Biochemist: The target is a DUF3783 domain-containing protein from Robinsoniella: MKSSTCVLLYGLKDTPKGEKVKAVLKKMGIEAKDIPLEEYYQPIGLLAGIPGFQKEERKYTGGGFPDEMMVMHLNSSQVDALLARFRQEGVERIDLKAIITEFNRSWNSLQLYLELHKEHETMTRRNP

The starting nanobody, numbered sequentially, is: QVQLQESGGGLVQAGGSLRLSCAVSGSVSSIRGMGWYRQAPGKQREFVASITRGGSIYYRDSVKGRFTISRDNAKNTVYLQMNSLKPEDTAVYYCNAIENLFRLSEGNNDYWGQGTQVTVSS

Folding the sequences together gives this model.
């Protein structure tokens, strides 16, 4: 049975940490995609290969995010396995992590980053 | 547990307006986002609009400019104001609440109402 799995990576291209992340994903048979800046306006569902999205014709021309981000098109058992494997192999923490859900799959990378960053700031500020 | 109760559906002529309400009860403080979805007979459920706890709002392209999602925190109620209704908007509208916008939850993390019928006649 072919698994529809994919992980979108932001801010990790050409870094030692990004290479560790991609090595783990490769061992697990999960496709890794470093998302180029010009694609940040695309729905994240489109970037992950989920059918039913129209391509956005606009190209993003701004800067990248100041944070690393990892966006997972995986089911819950696959996410659990991936995060456990990161711990076993000493992959440094990536603070901004999200799964693709029915709620967020139509968002672009900019919208996703904004909401995920807000949530992360709220959680870390509440009780360190 | 969170419970959702939709209201405000009905029959309306094309060009008319309806306001849907979704009252939220139970563990309300755990909710990070709320949205409206719709499903027409024989079609898949589709996203309509959402609002995050932080106030960010998103719409399906086909409803932008016609529908407005809003929230009344004092009443724990989310609204969908639907203007300039078209026959294509005919569907059962579902309220949805989620506890996590981005992370897997170890437990119940999606709540759905029973739905309210919206029928737009020509």
């Amino acid at each position: 049975m072919k698994s529809s799995t994919c992980v979108l990576l932001y801010g990790l291209k050409d870094t030692p940490k990004g290479e560790k992340v991609k090595a783990v994903l490769k061992k697990m048979g999960i496709e890794a995609k470093d998302i180029p800046l010009e694609e940040y306006y695309q729905p994240i569902g489109l970037l992950a290969g989920i059918p039913g999205f129209q391509k956005e014709e606009r190209k993003y021309t701004g800067g990248g995010f100041p944070d690393e981000m990892m966006v997972m098109h995986l089911n819950s058992s696959q996410v659990d396995a991936l995060l456990a494997r990161f711990r076993q192999e000493g992959v440094e923490r990536i603070d901004l992590k999200a799964i693709i859900t029915e709620f967020n799959r139509s968002w672009n990378s900019l919208q996703l980053y904004l909401e995920l960053h807000k949530e992360h700031e709220t959680m870390t500020r509440r009780n360190p | 547990q969170v419970q959702l109760q939709e209201s405000g559906g009905g029959l309306v002529q094309a060009g008319g307006s309806l306001r849907l309400s979704c009252a939220v009860s139970g563990s309300v403080s755990s909710i990070r986002g709320m949205g409206w979805y719709r499903q027409a007979p024989g079609k898949q459920r589709e996203f309509v609009a959402s609002i995050t706890r932080g106030g960010s709002i998103y719409y399906r392209d086909s409803v932008k400019g016609r529908f407005t999602i809003s929230r009344d925190n004092a009443k724990n109620t989310v609204y969908l104001q639907m203007n300039s209704l078209k026959p294509e908007d005919t569907a059962v509208y579902y309220c949805n609440a989620i506890e996590n916008l981005f992370r897997l939850s170890e437990g119940n993390n999606d709540y759905w109402g029973q739905g309210t019928q919206v029928t737009v006649s020509s």

Structural biologist: Every structure and binding effect here is a computer prediction, not a measurement.

Biochemist: The first candidate changes the nanobody's serine 56 to tyrosine, tyrosine 58 to valine and phenylalanine 102 to glutamine. What do the original residues touch?

Structural biologist: In CDR2, Ser56 and Tyr58 hydrogen-bond to the target's Glu115, and Tyr58 also lies against its Trp107 and Gln111. In CDR3, Phe102 nestles among target residues Ala98, Trp107, Leu112, Glu115, Leu116 and Glu119, pairing backbones with Ile99. The edits are predicted to weaken binding, so the starting design remains the reference. No reliable placement emerges. Polar glutamine may suit that largely hydrophobic pocket poorly, but any of the three could be responsible.

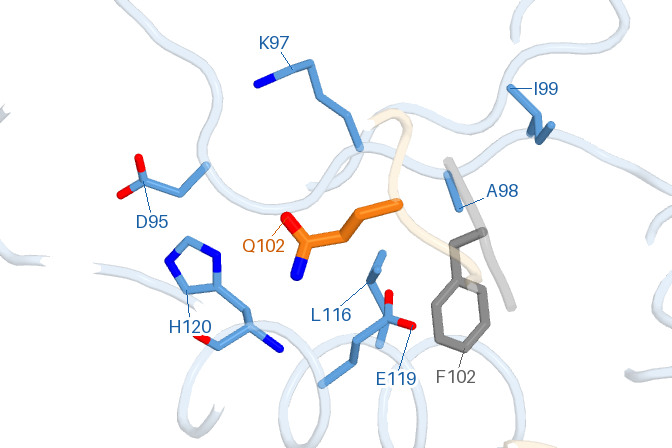
Phenylalanine 102 to glutamine near target Ala98, Ile99 and Leu116, with the old side chain gray, the new one orange and target residues blue. These views use one predicted model apiece and draw its polar contacts as dashes; some don't hold up in repeat predictions, and the text doesn't count them.

Biochemist: What about methionine 34 to threonine with leucine 104 to glutamate?

Structural biologist: Met34 in CDR1 grazes the target's Phe103, while Leu104 in CDR3 rests on its Val79 and Ile99. This pair is predicted to strengthen binding and becomes the reference. Thr34 keeps the faint contact, and Glu104 lies against target Ser76. Glutamate may suit a partly exposed spot, though neither edit can be credited alone.

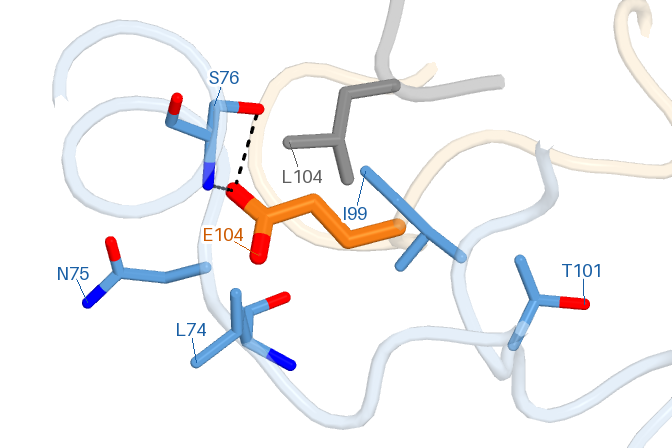
Leucine 104 to glutamate, with target Ser76, Ile99 and Thr101.

Biochemist: And tyrosine 58 to arginine with phenylalanine 102 to proline?

Structural biologist: Tyr58 still meets the target's Trp107, Gln111 and Glu115, and Phe102 holds its pocket and backbone pairing. Replacing both is predicted to weaken binding sharply, leaving no credible complex. Proline lacks both the aromatic ring and a backbone amide hydrogen, so it could disrupt packing and pairing alike. Arginine may contribute too.

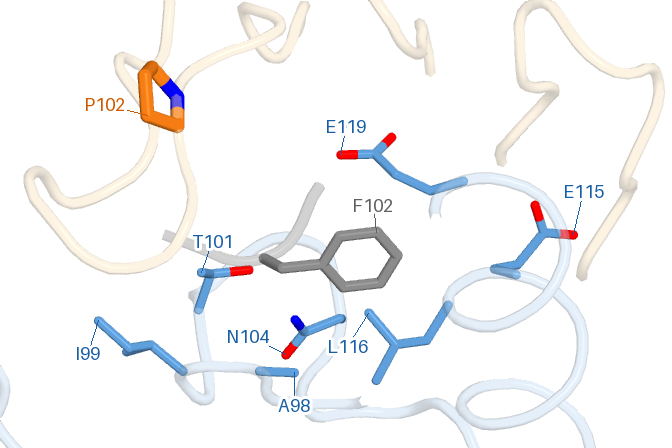
Phenylalanine 102 to proline, with target Ala98, Ile99 and Leu116.

Biochemist: Suppose we change glycine 54 to serine, serine 56 to leucine and asparagine 100 to serine.

Structural biologist: Gly54 brushes the target's Lys118, Ser56 hydrogen-bonds to its Glu115 and Lys118, and Asn100 has no lasting contact. The combination is predicted to weaken binding greatly. The docking is too uncertain to show why; lost hydrogen bonds or an altered CDR3 shape are both possible.

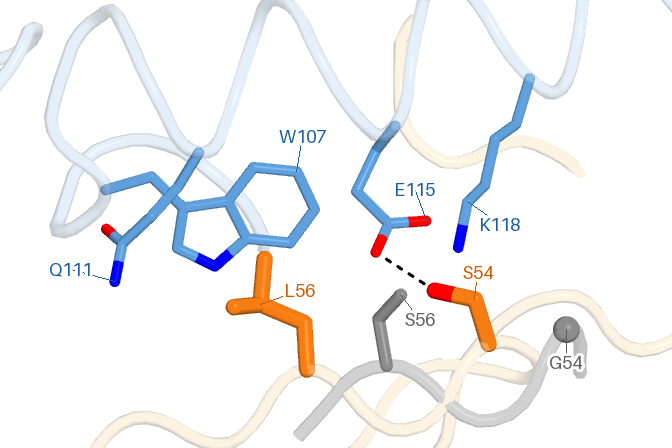
Glycine 54 to serine and serine 56 to leucine, with target Trp107, Glu115 and Lys118.

Biochemist: How about glycine 54 to serine and serine 56 to leucine again, with tyrosine 58 to serine?

Structural biologist: Gly54 and Ser56 start as before, with Tyr58 covering the target's Trp107 and Gln111 and bonding to Glu115. This set is predicted to strengthen binding substantially, making it the new reference. Ser54 hydrogen-bonds to target Glu115 and touches Lys118, Leu56 packs against Trp107, Gln111 and Glu115, and Ser58 hydrogen-bonds to Trp107. The binder's Thr52 gains a bond to Glu115, while its Tyr37 loses one to the backbone of target Glu102.

Leucine seems to inherit tyrosine's packing role, perhaps needing the room that Ser58 leaves. But this candidate also keeps Asn100, which could equally explain the contrast with the previous one.

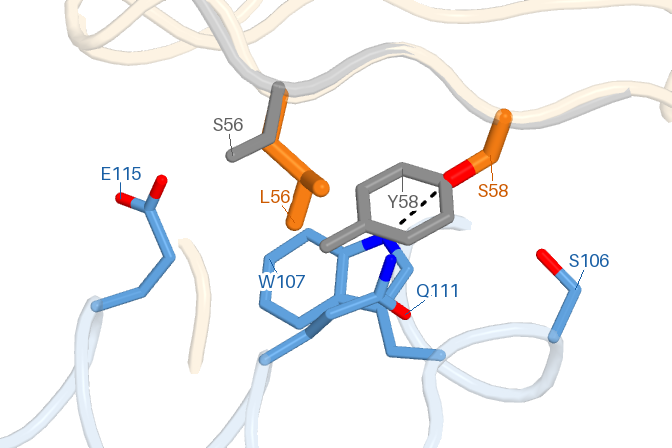
Tyrosine 58 to serine and serine 56 to leucine, with target Trp107, Gln111 and Glu115.

Biochemist: What does glycine 33 to isoleucine do?

Structural biologist: Gly33 in CDR1 only skims the target's Phe103. Isoleucine is predicted to weaken binding severely, and the nanobody finds no dependable position. A branched side chain probably crowds this spot or strains a backbone suited to glycine.

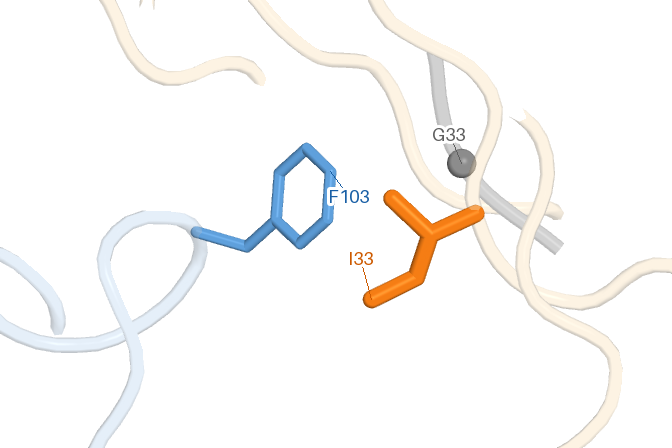
Glycine 33 to isoleucine, beside target Phe103.

Biochemist: And serine 58 to aspartate?

Structural biologist: Ser58 hydrogen-bonds to the target's Trp107. Aspartate is predicted to weaken binding, so serine stays. Asp58 still touches Trp107, but bonds to target Ser106 instead. The new bond may not repay the cost of partly burying a charge.

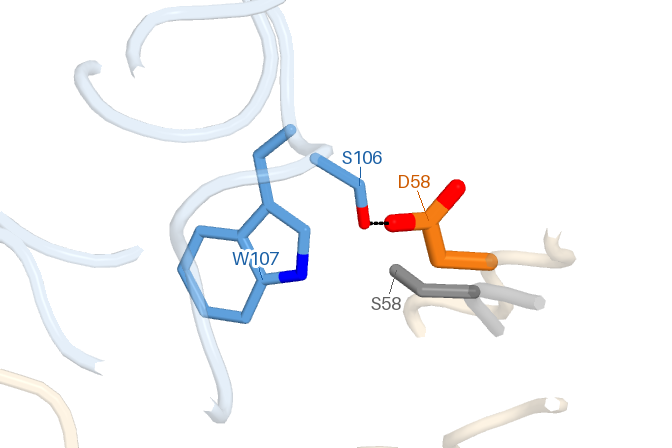
Serine 58 to aspartate, with target Ser106 and Trp107.

Biochemist: Take threonine 52 to glutamine with glutamate 106 to leucine.

Structural biologist: Thr52 sits against the target's Trp107 and Glu115, hydrogen-bonding to the latter, while Glu106 in CDR3 just reaches target Ser76. Together the edits are predicted to weaken binding heavily. With no trustworthy arrangement to inspect, I can only suspect that glutamine is too long for threonine's place.

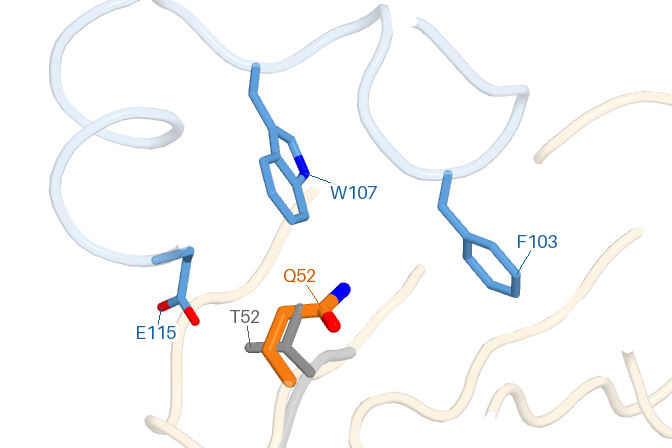
Threonine 52 to glutamine, with target Phe103, Trp107 and Glu115.

Biochemist: What happens with serine 50 to glutamate?

Structural biologist: Ser50, at the base of CDR2, lies against the target's Phe103. This edit is predicted to weaken binding drastically, and no convincing complex forms. Glutamate probably forces bulk and charge into the space the target's ring needs.

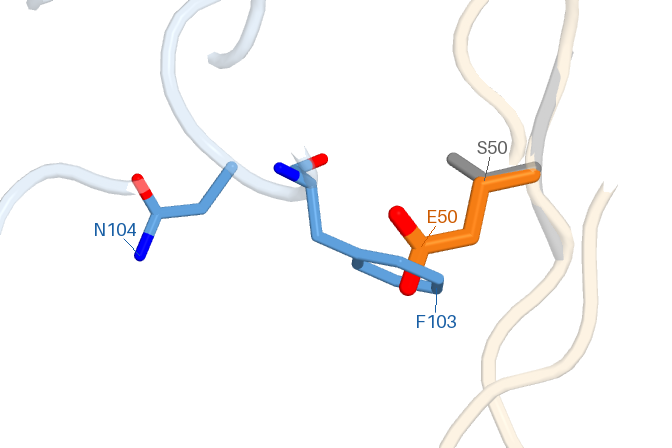
Serine 50 to glutamate, with target Phe103 and Asn104.

Biochemist: And leucine 101 to serine with glutamate 106 to tryptophan?

Structural biologist: Leu101 in CDR3 contacts the target's Phe103 and Trp107 and makes a backbone hydrogen bond to its Asn104. Glu106 lightly touches target Ser76. The pair is predicted to weaken binding by a wide margin, with the placement unresolved. Serine would remove hydrophobic cover from both rings. However, both candidates that replace Glu106 fare badly, so that position may matter too.

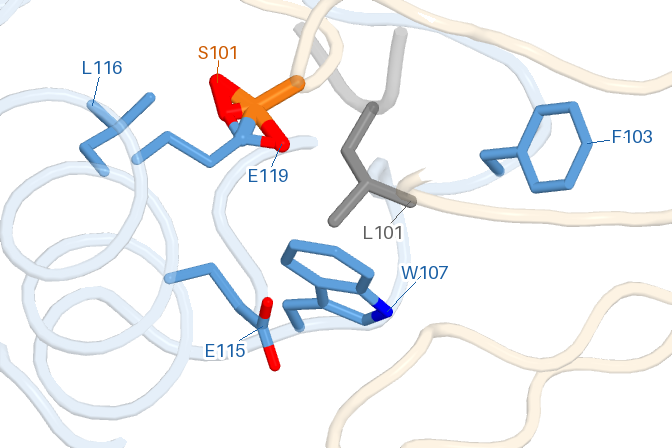
Leucine 101 to serine, with target Phe103 and Trp107.

Biochemist: What about arginine 103 to isoleucine?

Structural biologist: The binder's Arg103 makes only glancing contact with target Ile99 and Thr101. Isoleucine is predicted to weaken binding considerably. It brushes target Lys97 and Ile99, and such faint contacts don't explain the loss. Perhaps branching beside Phe102 alters the loop.

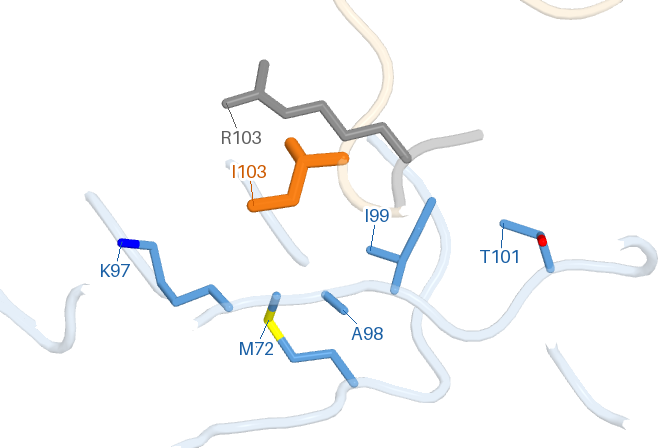
Arginine 103 to isoleucine, with target Lys97, Ile99 and Thr101.

Biochemist: And isoleucine 98 to valine?

Structural biologist: The binder's Ile98 in CDR3 presses on target Phe103. Valine is predicted to strengthen binding, and this candidate becomes the reference. Val98 touches the same ring, so the contacts offer no clear explanation. One carbon fewer may let the ring settle more comfortably.

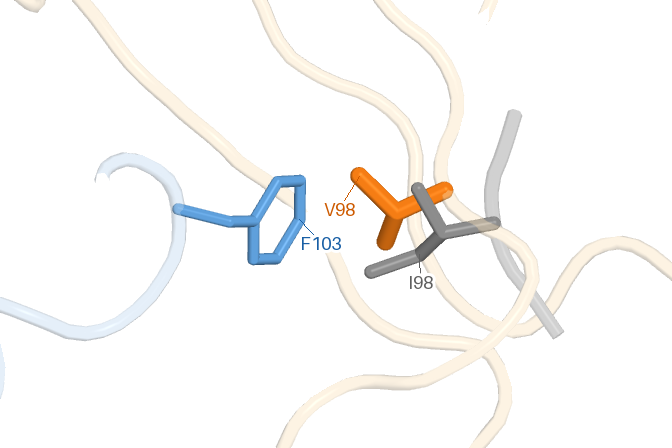
Isoleucine 98 to valine, beside target Phe103.

Biochemist: Consider serine 30 to isoleucine, isoleucine 57 to threonine and glutamate 99 to arginine.

Structural biologist: Ser30 and Glu99 have no persistent target contacts, and Ile57 grazes the target's Gln111. The trio is predicted to weaken binding. Those positions keep the same contact pattern, but the binder's Tyr37 loses its packing against target Glu102. The effect may be indirect, with no clear culprit.

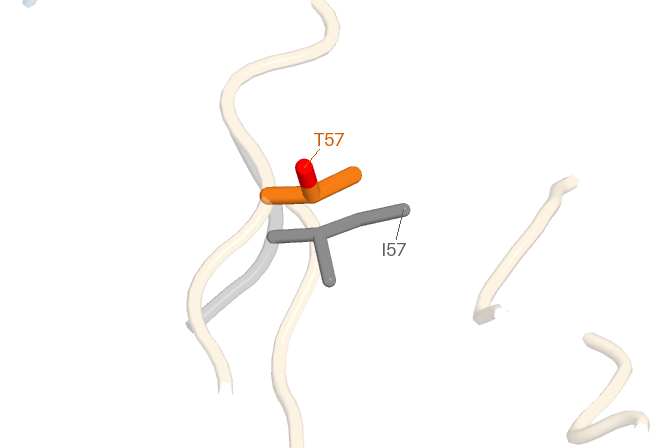
Isoleucine 57 to threonine, with no target residue near enough to draw.

Biochemist: How does leucine 101 to proline fare?

Structural biologist: Leu101 spans the target's Phe103 and Trp107, with its backbone bonded to Asn104. Proline is predicted to weaken binding. It retains Phe103 and the backbone bond but loses Trp107, while the binder's Glu104 gains contact with target Thr101. Leucine's reach across both rings probably matters.

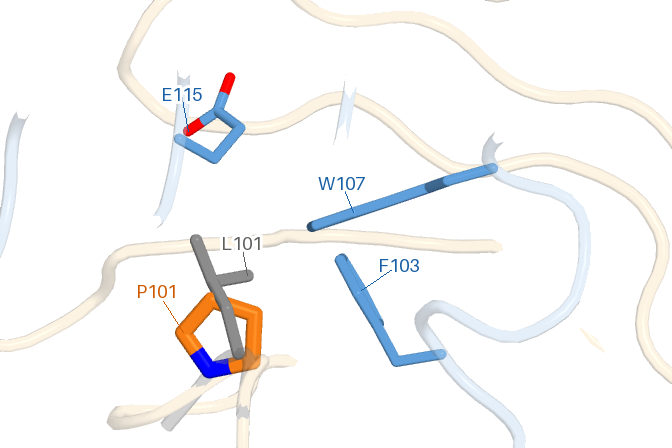
Leucine 101 to proline, with target Phe103, Trp107 and Glu115.

Biochemist: What about serine 54 to aspartate with phenylalanine 102 to tyrosine?

Structural biologist: Ser54 bonds to the target's Glu115 and touches Lys118. Phe102 sits among its Ala98, Leu112, Glu115, Leu116 and Glu119, paired with the Ile99 backbone. These edits are predicted to weaken binding dramatically, and no well-defined complex results. Aspartate could repel Glu115, or tyrosine's hydroxyl could fit the pocket poorly.

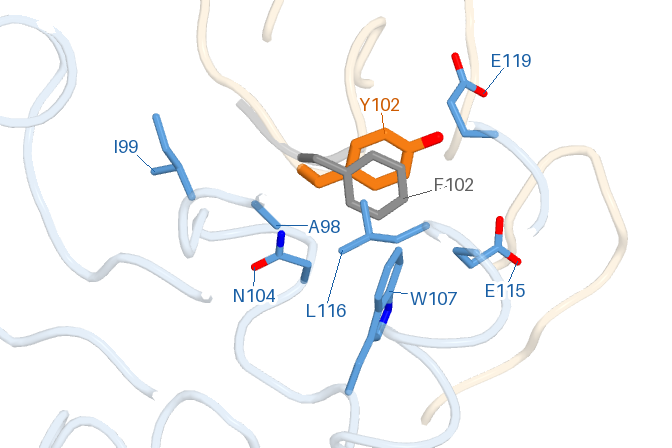
Phenylalanine 102 to tyrosine, with target Ala98, Ile99, Leu116 and Glu119.

Biochemist: And glycine 33 to lysine, phenylalanine 102 to tyrosine and glutamate 104 to threonine?

Structural biologist: Gly33 skims the target's Phe103, Phe102 fills the same pocket, and Glu104 brushes target Ser76 and Thr101. The set is predicted to weaken binding steeply, again without a reliable fit. Lysine may crowd position 33 as isoleucine seems to, so tyrosine cannot be blamed alone.

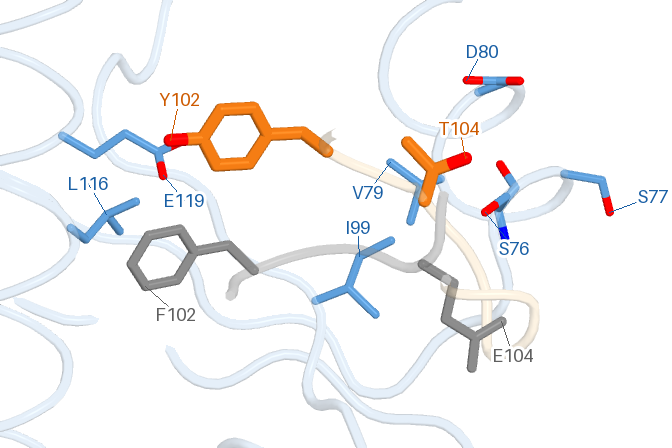
Phenylalanine 102 to tyrosine and glutamate 104 to threonine, with target Ser76, Ile99 and Leu116.

Biochemist: What does glutamate 99 to arginine do by itself?

Structural biologist: The binder's Glu99 has no regular partner on the target. Arginine is predicted to leave binding essentially unchanged, so the reference stands. Arg99 finds no partner either. The earlier trio's loss therefore probably involves position 30 or 57, or the combination.

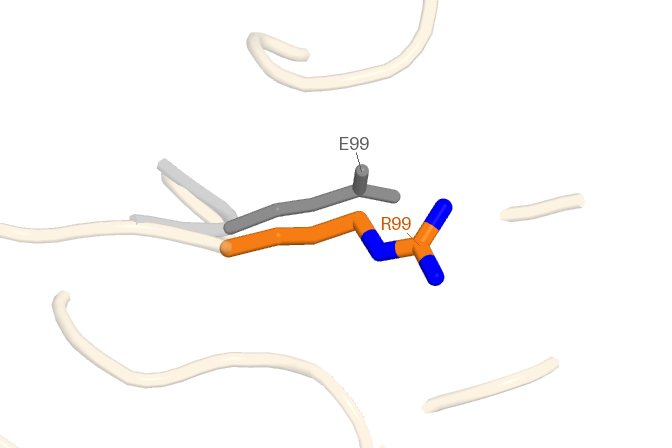
Glutamate 99 to arginine, with no target residue near enough to draw.

Biochemist: Which design is best overall?

Structural biologist: The one carrying Thr34, Ser54, Leu56, Ser58, Val98 and Glu104. It is predicted to strengthen binding greatly over the start, with a confidently modelled interface: QVQLQESGGGLVQAGGSLRLSCAVSGSVSSIRGTGWYRQAPGKQREFVASITRSGLISYRDSVKGRFTISRDNAKNTVYLQMNSLKPEDTAVYYCNAVENLFRESEGNNDYWGQGTQVTVSS

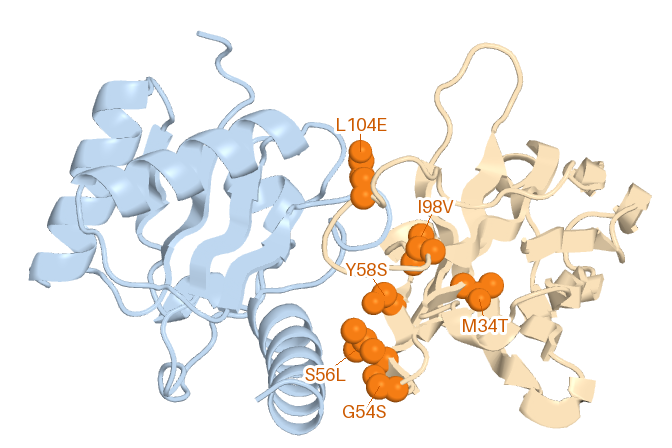
The final complex, with the target pale blue, the binder pale orange and side chains that differ from the start as orange spheres.

Biochemist: So what does this target want from a binder?

Structural biologist: The predictions favor compact residues around the target's Phe103: the binder's Gly33, Ser50 and Val98, with Leu101 reaching across to target Trp107. They favor keeping the binder's Phe102 in the pocket by target Leu112 and Leu116, its backbone paired with Ile99, although it is never replaced alone.

In CDR2, they favor small hydroxyl residues at 52 and 54 to bond to target Glu115, leucine at 56 for packing, and serine at 58 to bond to Trp107. The framework adds Tyr37 and an Arg45 salt bridge against target Glu102, plus Phe47 against target Ser106.

They argue against bulk at binder position 33, acidic residues at 50 or 58, proline at 101 and isoleucine at 103. Even a position that hardly touches the target may be costly to change.